The target is an archaeal protein containing the ligand-binding domain of an AsnC/Lrp transcription regulator, and this sequence may be just one domain of it: MIFIMFATANPERFADLFHLLRNMNVPEGIKIREKLEIFGKPDVVLVFEAPNEELASSFIEQFGRVSTVTTHLAMRVK

The starting binder is an antibody Fv: VH: EVQLQQSGAELVKPGASVKLSCTASGFIFPRYFFHWVKQRPEQGLEWIGRIYIHDGDTRYDPKFQGKATITADTSSNSAYLQVSSLTSEDTAVYYCARFDKRIGAMDYWGQGTSVTVSS VL: DIQMTQTTSSLSASLGDRVTISCRASQDVGNNLNWYQQKPDGTVKLLIYYTDELQSGVPSRFSGSGSGTDYSLTISNLEQEDVATYFCQQIGYSSSTFGGGTKLEIK

Folding the sequences together gives this model.
């Protein structure tokens, strides 16, 4: 399953968010596909694969301490 | 490659103003903050202030509020520091530096501009 | 306003030594603590950012540590090119403060 996480940090927390992105805990079963900085809002987009919504939710939880996150299930358009 | 090229040395009289430049190359200029740092002879580094190029937002150390003015021109990829009402206390080397918000640090510095205020 | 203190203003050591330079903040700086090297010719380079992350191109003999108010820069296996002044820095969105600097010499 493909998920897209959007993260927005207060300016005082930018370094914290990017530090976490460099040192994030990636559980078995999670595959990172894209890690992108946006010059605007949101600040970061993370595209990843997870086997289910439960593992995806657990994985993105670490970003909630340094930013506001939203996560969406996505599918490829053929 | 990332480069910050600062303007040449200045010899100025008390009471005048000076405007220093810092020209950037090798990166996307509007995506960074630019900081200015003062170093008096045989002294440490003093933070003056910074500008965020994207929106023009400026912040200053209280010591330099009203003394220093930081501006930028995206068409020339340049940041500027103006120091007004010069005194002997303003004799220093002035550095510009690029700040990368992703690491929270000033990752590239210019070579410095020497300003001498003489009577 | 945050004060940054480097109590050792100068330090003399031998080639190959391990040296540690200390930096203390007047309040918790949340790991947003950087180290810079200024060579005798005035050239300034970033060494360490975010307490312990090594800047690209900086030799691995440099390392940083600390948390809260107490931070350190360590240079292992000291080399002649390490003759410089070392500054710690706290930096936020609206303000920044440097430590007073520690001048390192080879004896």
């Amino acid at each position: 399953m493909i998920f897209i996480m959007f993260a927005t940090a207060n300016p005082e927390r930018f370094a914290d968010l990017f530090h976490l992105l460099r040192n994030m805990n990636v559980p078995e079963g999670i595959k990172i596909r894209e890690k992108l900085e946006i010059f605007g809002k949101p600040d970061v987009v993370l595209v990843f694969e997870a086997p289910n919504e439960e593992l995806a939710s657990s994985f993105i939880e670490q970003f909630g301490r340094v930013s506001t996150v939203t996560t969406h299930l996505a599918m490829r358009v053929k | 490659e990332v480069q910050l090229q600062q303007s040449g040395a200045e010899l100025v009289k008390p009471g005048a103003s000076v405007k220093l430049s810092c020209t950037a190359s090798g990166f996307i200029f509007p995506r960074y903050f630019f900081h200015w740092v003062k170093q008096r002879p045989e002294q440490g580094l003093e933070w003056i202030g910074r500008i965020y190029i994207h929106d023009g937002d400026t912040r200053y150390d209280p010591k330099f509020q009203g003394k220093a003015t930081i501006t930028a021109d995206t068409s020339s990829n340049s940041a500027y520091l103006q120091v007004s009402s010069l005194t002997s206390e303003d004799t220093a080397v002035y550095y510009c530096a690029r700040f990368d918000k992703r690491i929270g640090a000033m990752d590239y510095w210019g070579q410095g501009t020497s300003v001498t205020v003489s009577s | 306003d945050i004060q940054m203190t480097q109590t050792t203003s100068s330090l003399s050591a031998s080639l190959g030594d391990r040296v540690t330079i200390s930096c203390r903040a007047s309040q918790d700086v949340g790991n947003n603590l950087n180290w810079y090297q200024q060579k005798p010719d005035g050239t300034v380079k970033l060494l360490i950012y975010y307490t312990d992350e090594l800047q690209s191109g900086v030799p691995s003999r440099f390392s940083g540590s600390g948390s809260g108010t107490d931070y350190s820069l360590t240079i292992s296996n000291l080399e002649q090119e390490d003759v410089a002044t070392y500054f710690c820095q706290q930096i936020g969105y609206s303000s920044s403060t440097f430590g007073g600097g520690t001048k390192l010499e080879i004896k």

Binder residues are marked HC for the heavy chain or LC for the light chain, and residues without a prefix belong to the target. Numbering runs sequentially along each chain rather than following an antibody scheme. All structures and outcomes here come from computation, and no affinity is measured.

The site has two parts. One is a helix carrying F14, A15, D16, F18, H19 and R22, preceded by the loop P11, E12 and R13. The other comprises the strand residues E37 and D43 and the loop I38, F39 and G40 between them. At the start, HC R31 rests on F39, HC K101 meets F14, and HC R102 reaches F18, R22 and E37. LC Y50 and LC E53 face the helix, while LC Y93 lies against P11 and E12. Each round mutates the working design, meaning the best one so far, and is compared with it.

## Round 1: HC Y52E

With HC Y52E in CDR-H2, computed binding is essentially unchanged. Neither the tyrosine nor the glutamate makes a lasting contact with the target, which probably explains why exchanging an aromatic ring for a negative charge matters so little in this pose. The starting sequence remains the working design.

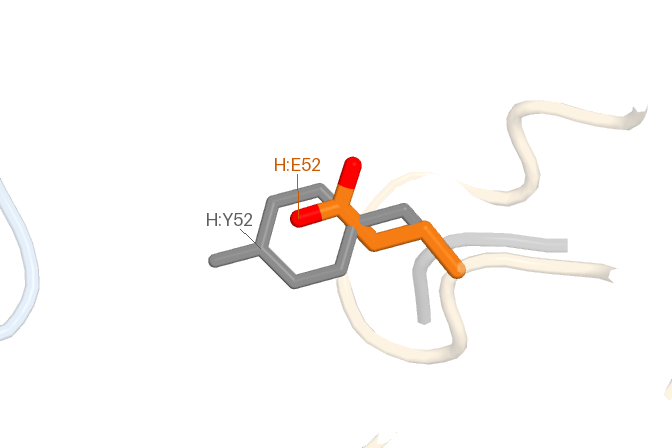
HC Y52E, with no target residue near enough to draw; close-ups show the old side chain in gray, the new one in orange and target residues in blue. Each close-up shows one of several predicted models, with close polar atoms joined by dashes; the text counts only contacts that most of the models share.

## Round 2: LC E53W and LC Y93F

This pair is predicted to bind far more weakly and is dropped. LC E53, in CDR-L2, hydrogen-bonds to H19 and forms a salt bridge with R22, and tryptophan has no charge to offer that arginine. LC Y93, in CDR-L3, lies against P11 and E12, with a backbone hydrogen bond to E12. Phenylalanine removes only its hydroxyl, so the tryptophan is the likelier culprit. However, the variant cannot be placed reliably on the target, and the two effects cannot be separated.

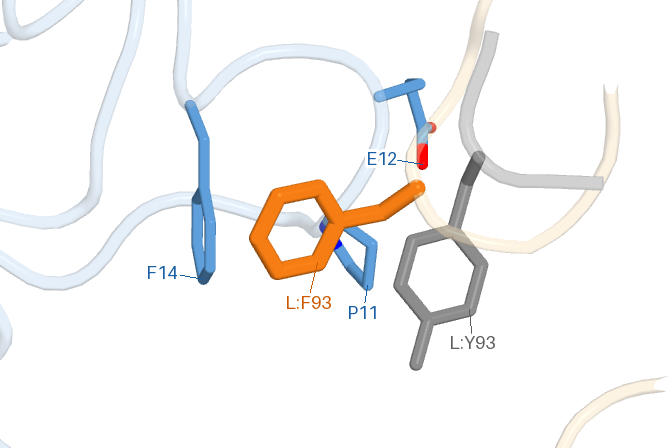
LC Y93F beside target residues P11, E12 and F14.

## Round 3: LC E53M

LC E53M alone scores far below the working design. Methionine has roughly the reach of glutamate, but it cannot pair with R22 and is a poor hydrogen-bond partner for H19. No trustworthy binding mode emerges. The starting pose thus seems to depend on a carboxylate here, which would also fit round 2, and the glutamate stays.

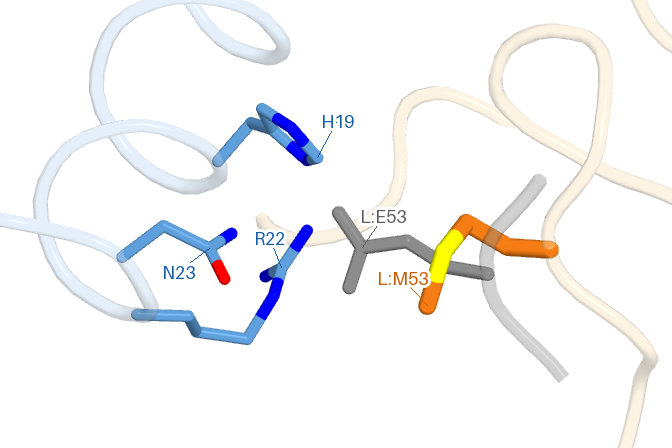
LC E53M with target residues H19, R22 and N23.

## Round 4: HC R31S and HC G104D

Computed binding goes down steeply with HC R31S and HC G104D, and both are discarded. HC R31, in CDR-H1, lays its long side chain against F39, which a short serine could hardly cover. HC G104, in CDR-H3, only grazes A15, and aspartate adds bulk and charge close to the helix. Either change could be responsible, and the modelled complex is too uncertain to show the new contacts.

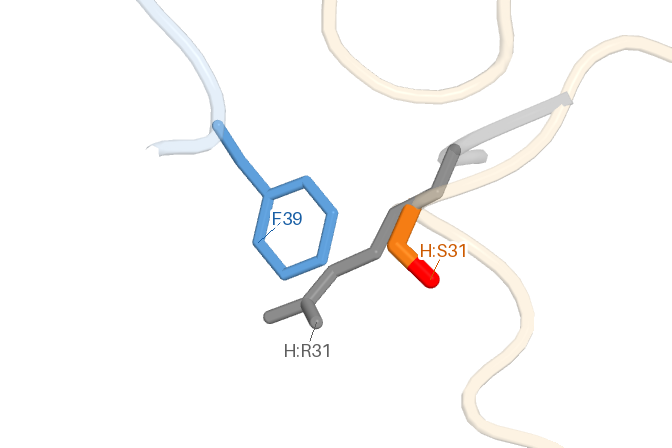
HC R31S next to target residue F39.

## Round 5: HC R31I and LC Y50S

Combining HC R31I with LC Y50S gives a much poorer predicted binder, which is set aside. LC Y50, in CDR-L2, spreads its ring across A15, D16 and H19 and hydrogen-bonds to D16. Serine retains a hydroxyl but has neither the reach nor the surface of tyrosine. Isoleucine could in principle suit F39, though it gives up the length and charge of HC R31. The position of the bound antibody is unresolved, and neither mutation can be blamed alone.

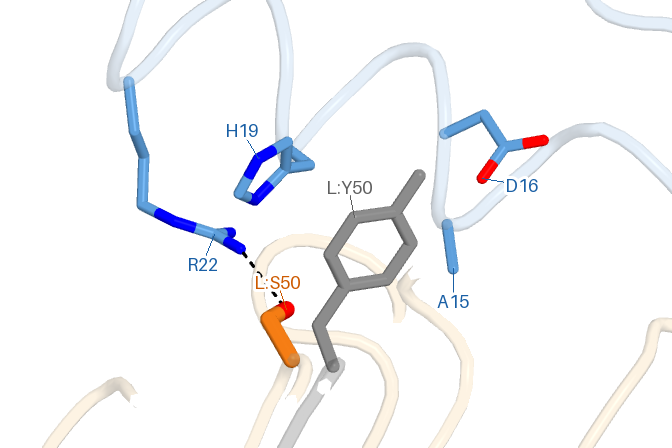
LC Y50S facing target residues A15, D16, H19 and R22.

## Round 6: HC I103E

HC I103E, in CDR-H3, scores about level with the working design. Both isoleucine and glutamate merely brush A15 and R22, so the new charge finds no salt bridge with that arginine. Elsewhere, HC P30 comes against F39 and HC K101 pairs with D43, without a net benefit. The position seems peripheral, and the isoleucine is retained.

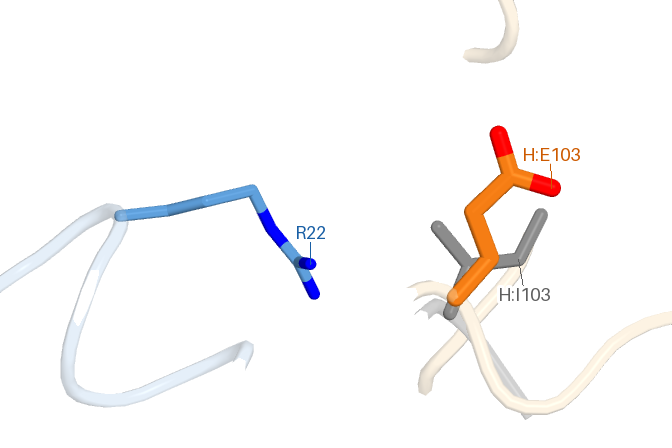
HC I103E near target residue R22.

## Round 7: HC R50K and HC R102N

With HC R50K and HC R102N, the modelled interface improves, and this variant becomes the working design. HC position 50, in CDR-H2, has no stable target contact before or after. In CDR-H3, the asparagine keeps the arginine's contact with F18 and its backbone hydrogen bond to R22, while the salt bridge with E37 becomes a hydrogen bond.

New contacts appear around them: HC I28 with F39, HC R31 with E37 and HC F33 with F14. Smaller side chains may let the heavy chain settle closer to the target, although the credit belongs to the pair. Giving up a salt bridge need not be costly when a neutral polar group can serve the same partner.

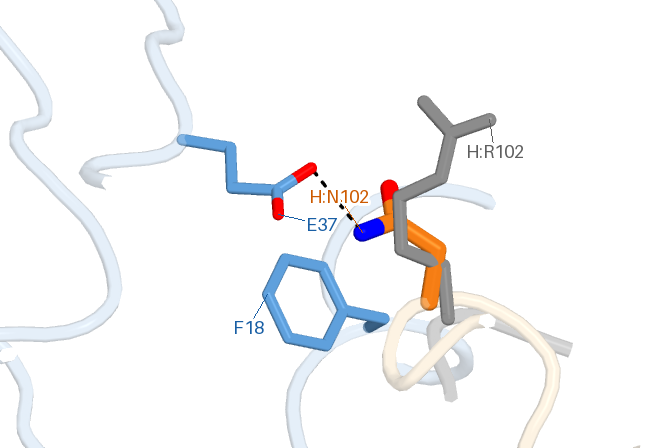
HC R102N with target residues F18 and E37.

## Round 8: HC G104E

HC G104E makes the modelled interface deteriorate sharply. The glutamate presses against F14 and A15, where glycine scarcely reached A15. Meanwhile HC I28 loses F39, HC F33 loses F14, and HC Y52 loses a hydrogen bond that it makes to the G40 backbone in the working design. A charged side chain against this nonpolar patch probably displaces the heavy chain, so extra local contact comes at a wider cost. The glycine stays.

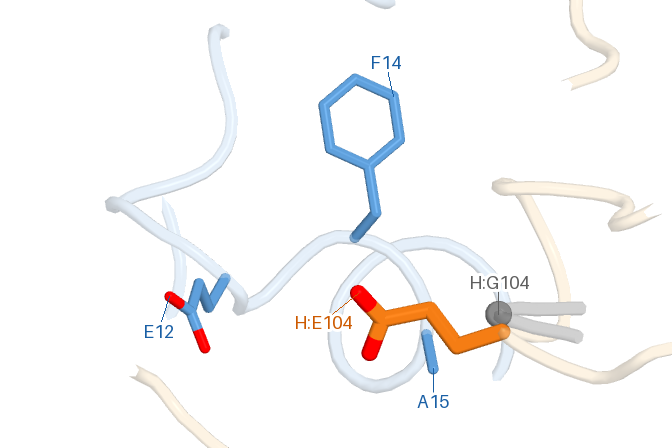
HC G104E beside target residues E12, F14 and A15.

## Round 9: LC E53P and LC S94A

The variant carrying LC E53P and LC S94A scores well below the working design and is not kept. Proline gives up the glutamate's bonds to H19 and R22. In CDR-L3, LC S94 hydrogen-bonds to E12 through both side chain and backbone, whereas alanine holds no contact. HC R31 also loses its packing with E37, HC F99 leaves F14, and LC Y93 loses a backbone bond to P11. Removing polar anchors at both ends of the helix plausibly loosens the whole interface, though the share of each is unknown.

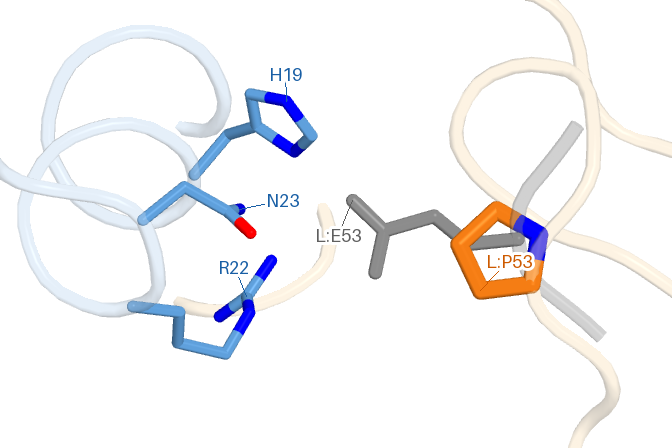
LC E53P near target residues H19, R22 and N23.

## Round 10: HC K101G and HC G104Y

Together, HC K101G and HC G104Y are predicted to bind much more weakly, so neither is adopted. HC K101 now lies along F14, F18 and E37, hydrogen-bonds to the I38 backbone and forms a salt bridge with D43. Lysine suits this spot because its hydrocarbon stem can meet aromatic rings while its charged tip reaches oxygens. Glycine can do neither, and tyrosine adds bulk at the apparently cramped HC position 104. Both are plausible causes, but the variant yields no dependable pose.

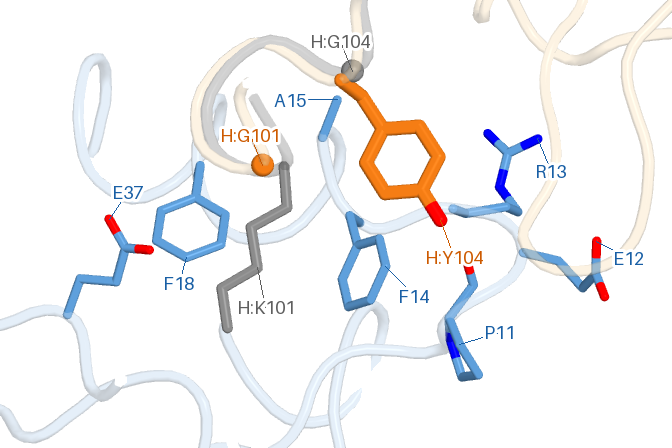
HC K101G and HC G104Y laid onto the earlier design's pose, with target residues including F14, A15, F18 and E37.

## Round 11: LC V29I

Computed binding holds about steady with LC V29I in CDR-L1. Valine and isoleucine both hydrogen-bond to R13 through the backbone, so the extra carbon probably has little to act on. The working design keeps its valine.

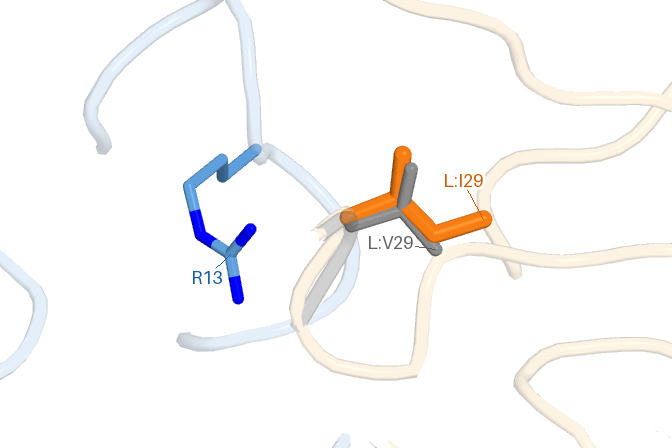
LC V29I beside target residue R13.

## Round 12: HC R31K

HC R31K gives a better predicted binder and is carried forward. Lysine preserves the arginine's salt bridge with E37 and its contact with F39, though it no longer lies as closely against E37. The contacts do not explain the gain. The slimmer tip may simply fit better while supplying the same length and charge.

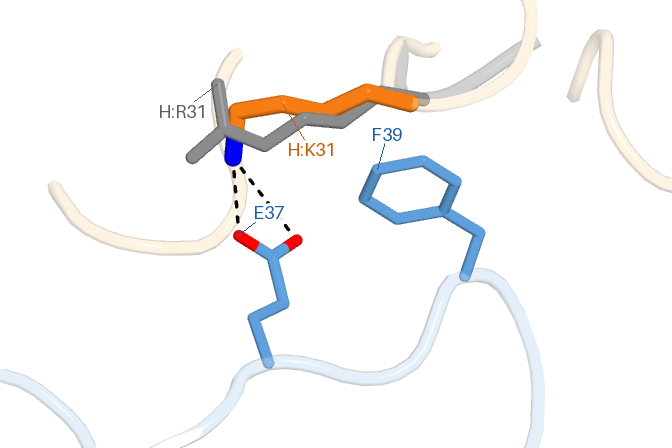
HC R31K with target residues E37 and F39.

## Round 13: HC Y52R and LC G92D

HC Y52R with LC G92D sends computed binding down by a wide margin, and the pair is rejected. Unlike in round 1, HC Y52 now sits against G40 and hydrogen-bonds to its backbone, while arginine makes no lasting contact. In CDR-L3, aspartate replaces a glycine that just skimmed P11 and E12, placing a negative charge against E12. HC F99 loses F14, and LC Y93 loses its backbone bonds to P11 and E12. Lost packing and charge repulsion may both contribute.

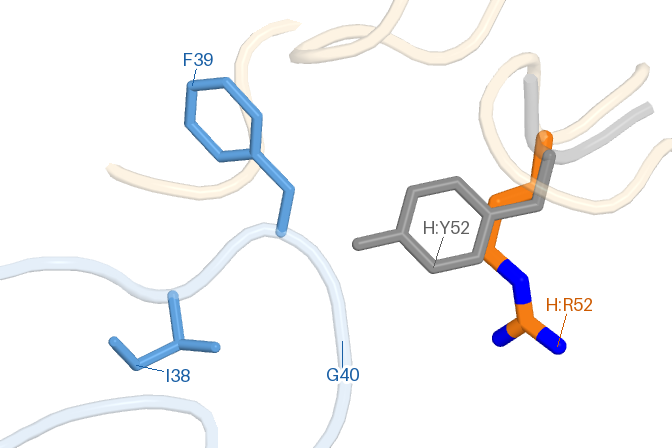
HC Y52R near target residues I38, F39 and G40.

## Round 14: LC Y50T and LC Y93R

Introducing LC Y50T and LC Y93R produces a far poorer predicted binder, which goes no further. Threonine is too short to reproduce the tyrosine's coverage of A15, D16 and H19. Arginine might seem a good partner for E12, but it replaces a ring that lies against P11 and E12. No reliable arrangement is found for the complex. As in round 5, shrinking LC Y50 accompanies a large decline, though neither round isolates it.

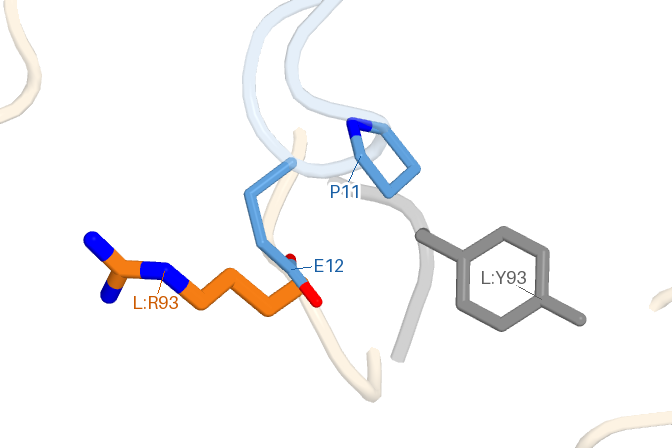
LC Y93R laid onto the earlier design's pose, beside target residues P11 and E12.

## Round 15: LC N32Y

The modelled interface deteriorates greatly with LC N32Y in CDR-L1. Tyrosine keeps the asparagine's hydrogen bond to D16 and adds contact with R13, A15 and D16. However, HC F99 parts from F14, and the backbone bonds from LC V29 to R13 and from LC Y93 to P11 disappear. The ring probably acts as a wedge where a small polar side chain fits, so the asparagine remains.

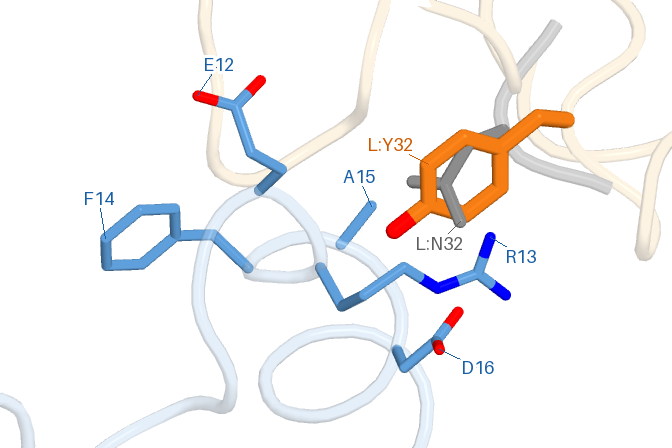
LC N32Y among target residues E12, R13, F14, A15 and D16.

## Round 16: HC K31R and LC S94D

HC K31R and LC S94D together score far below the working design, which is left as it is. The arginine reverses round 12 and still contacts E37 and F39. Aspartate keeps the backbone bond to E12 but replaces the serine's side-chain hydrogen bond with a like charge. Since the earlier difference between arginine and lysine was more modest, repulsion from E12 probably adds to the loss.

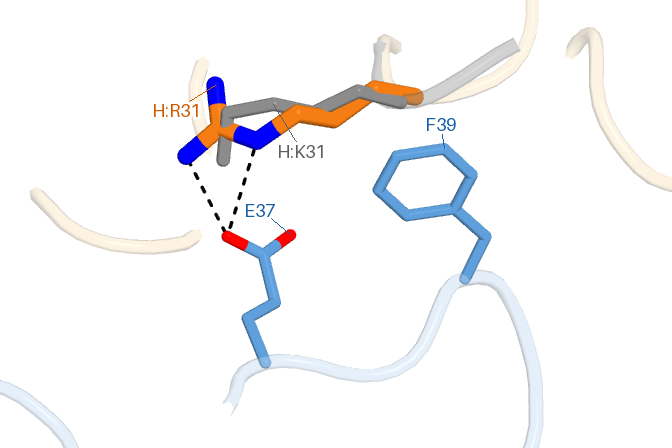
HC K31R with target residues E37 and F39.

## Round 17: HC H54F and LC S95P

The variant with HC H54F and LC S95P is predicted to bind more tightly and becomes the working design. In CDR-H2, phenylalanine gives up the histidine's hydrogen bond to the F39 backbone but still lies against F39 and G40, a surface that suits a nonpolar ring. LC position 95 makes no steady contact as serine or proline, though proline may reshape CDR-L3.

HC K50 gains a salt bridge with E12, and LC S94 now rests against E12. Backbone bonds from LC V29 and LC G30 to R13, and from LC Y93 to P11, are lost. The gain cannot be assigned to either mutation alone.

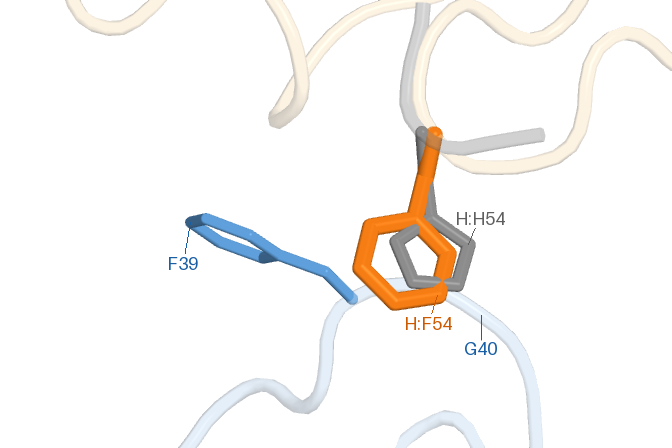
HC H54F against target residues F39 and G40.

## The resulting design

The best design overall carries HC R31K, HC R50K, HC H54F, HC R102N and LC S95P. It scores far above the start, and its interface is predicted with confidence.

Its sequence is: VH: EVQLQQSGAELVKPGASVKLSCTASGFIFPKYFFHWVKQRPEQGLEWIGKIYIFDGDTRYDPKFQGKATITADTSSNSAYLQVSSLTSEDTAVYYCARFDKNIGAMDYWGQGTSVTVSS VL: DIQMTQTTSSLSASLGDRVTISCRASQDVGNNLNWYQQKPDGTVKLLIYYTDELQSGVPSRFSGSGSGTDYSLTISNLEQEDVATYFCQQIGYSPSTFGGGTKLEIK

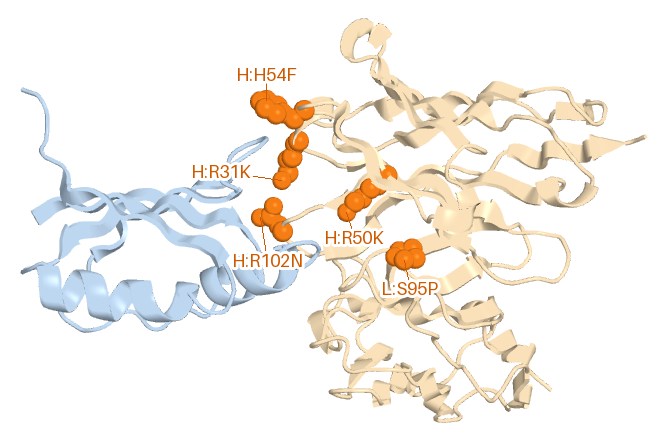
The whole final complex, with the target in pale blue, the binder in pale orange and the side chains that differ from the start as orange spheres.

## What the predictions favor

On the heavy chain, the predictions favor nonpolar surfaces against the target's phenylalanines and positive charges beside its acidic residues. HC F33 and HC F99 meet F14, while HC I28, HC Y52 and HC F54 cover the F39 and G40 loop. Lysines supply both properties: HC K31 links F39 with E37, and HC K101 spans F14, F18, E37, the I38 backbone and D43. A compact polar HC N102 serves F18, R22 and E37, and HC K50 and HC R59 pair with E12.

On the light chain, they favor a tyrosine at LC 50 over the helix and a small hydrogen-bonding residue at LC 32 for D16. LC G92 and LC Y93 end up engaging R13, with LC S94 against E12. Glutamate is the prudent choice at LC 53, since every variant replacing it fares much worse, although its bonds to H19 and R22 are not among the final contacts.

The changes to avoid are a side chain at HC 104, bulk at LC 32 and acidic residues at LC 92 or LC 94 beside E12. Shortening HC 31, HC 101 or LC 50 also looks risky. Apart from HC G104E and LC N32Y, these warnings rest on paired mutations and are less certain. Those two single mutations show that added contact at one position can lower predicted binding when contacts elsewhere are lost.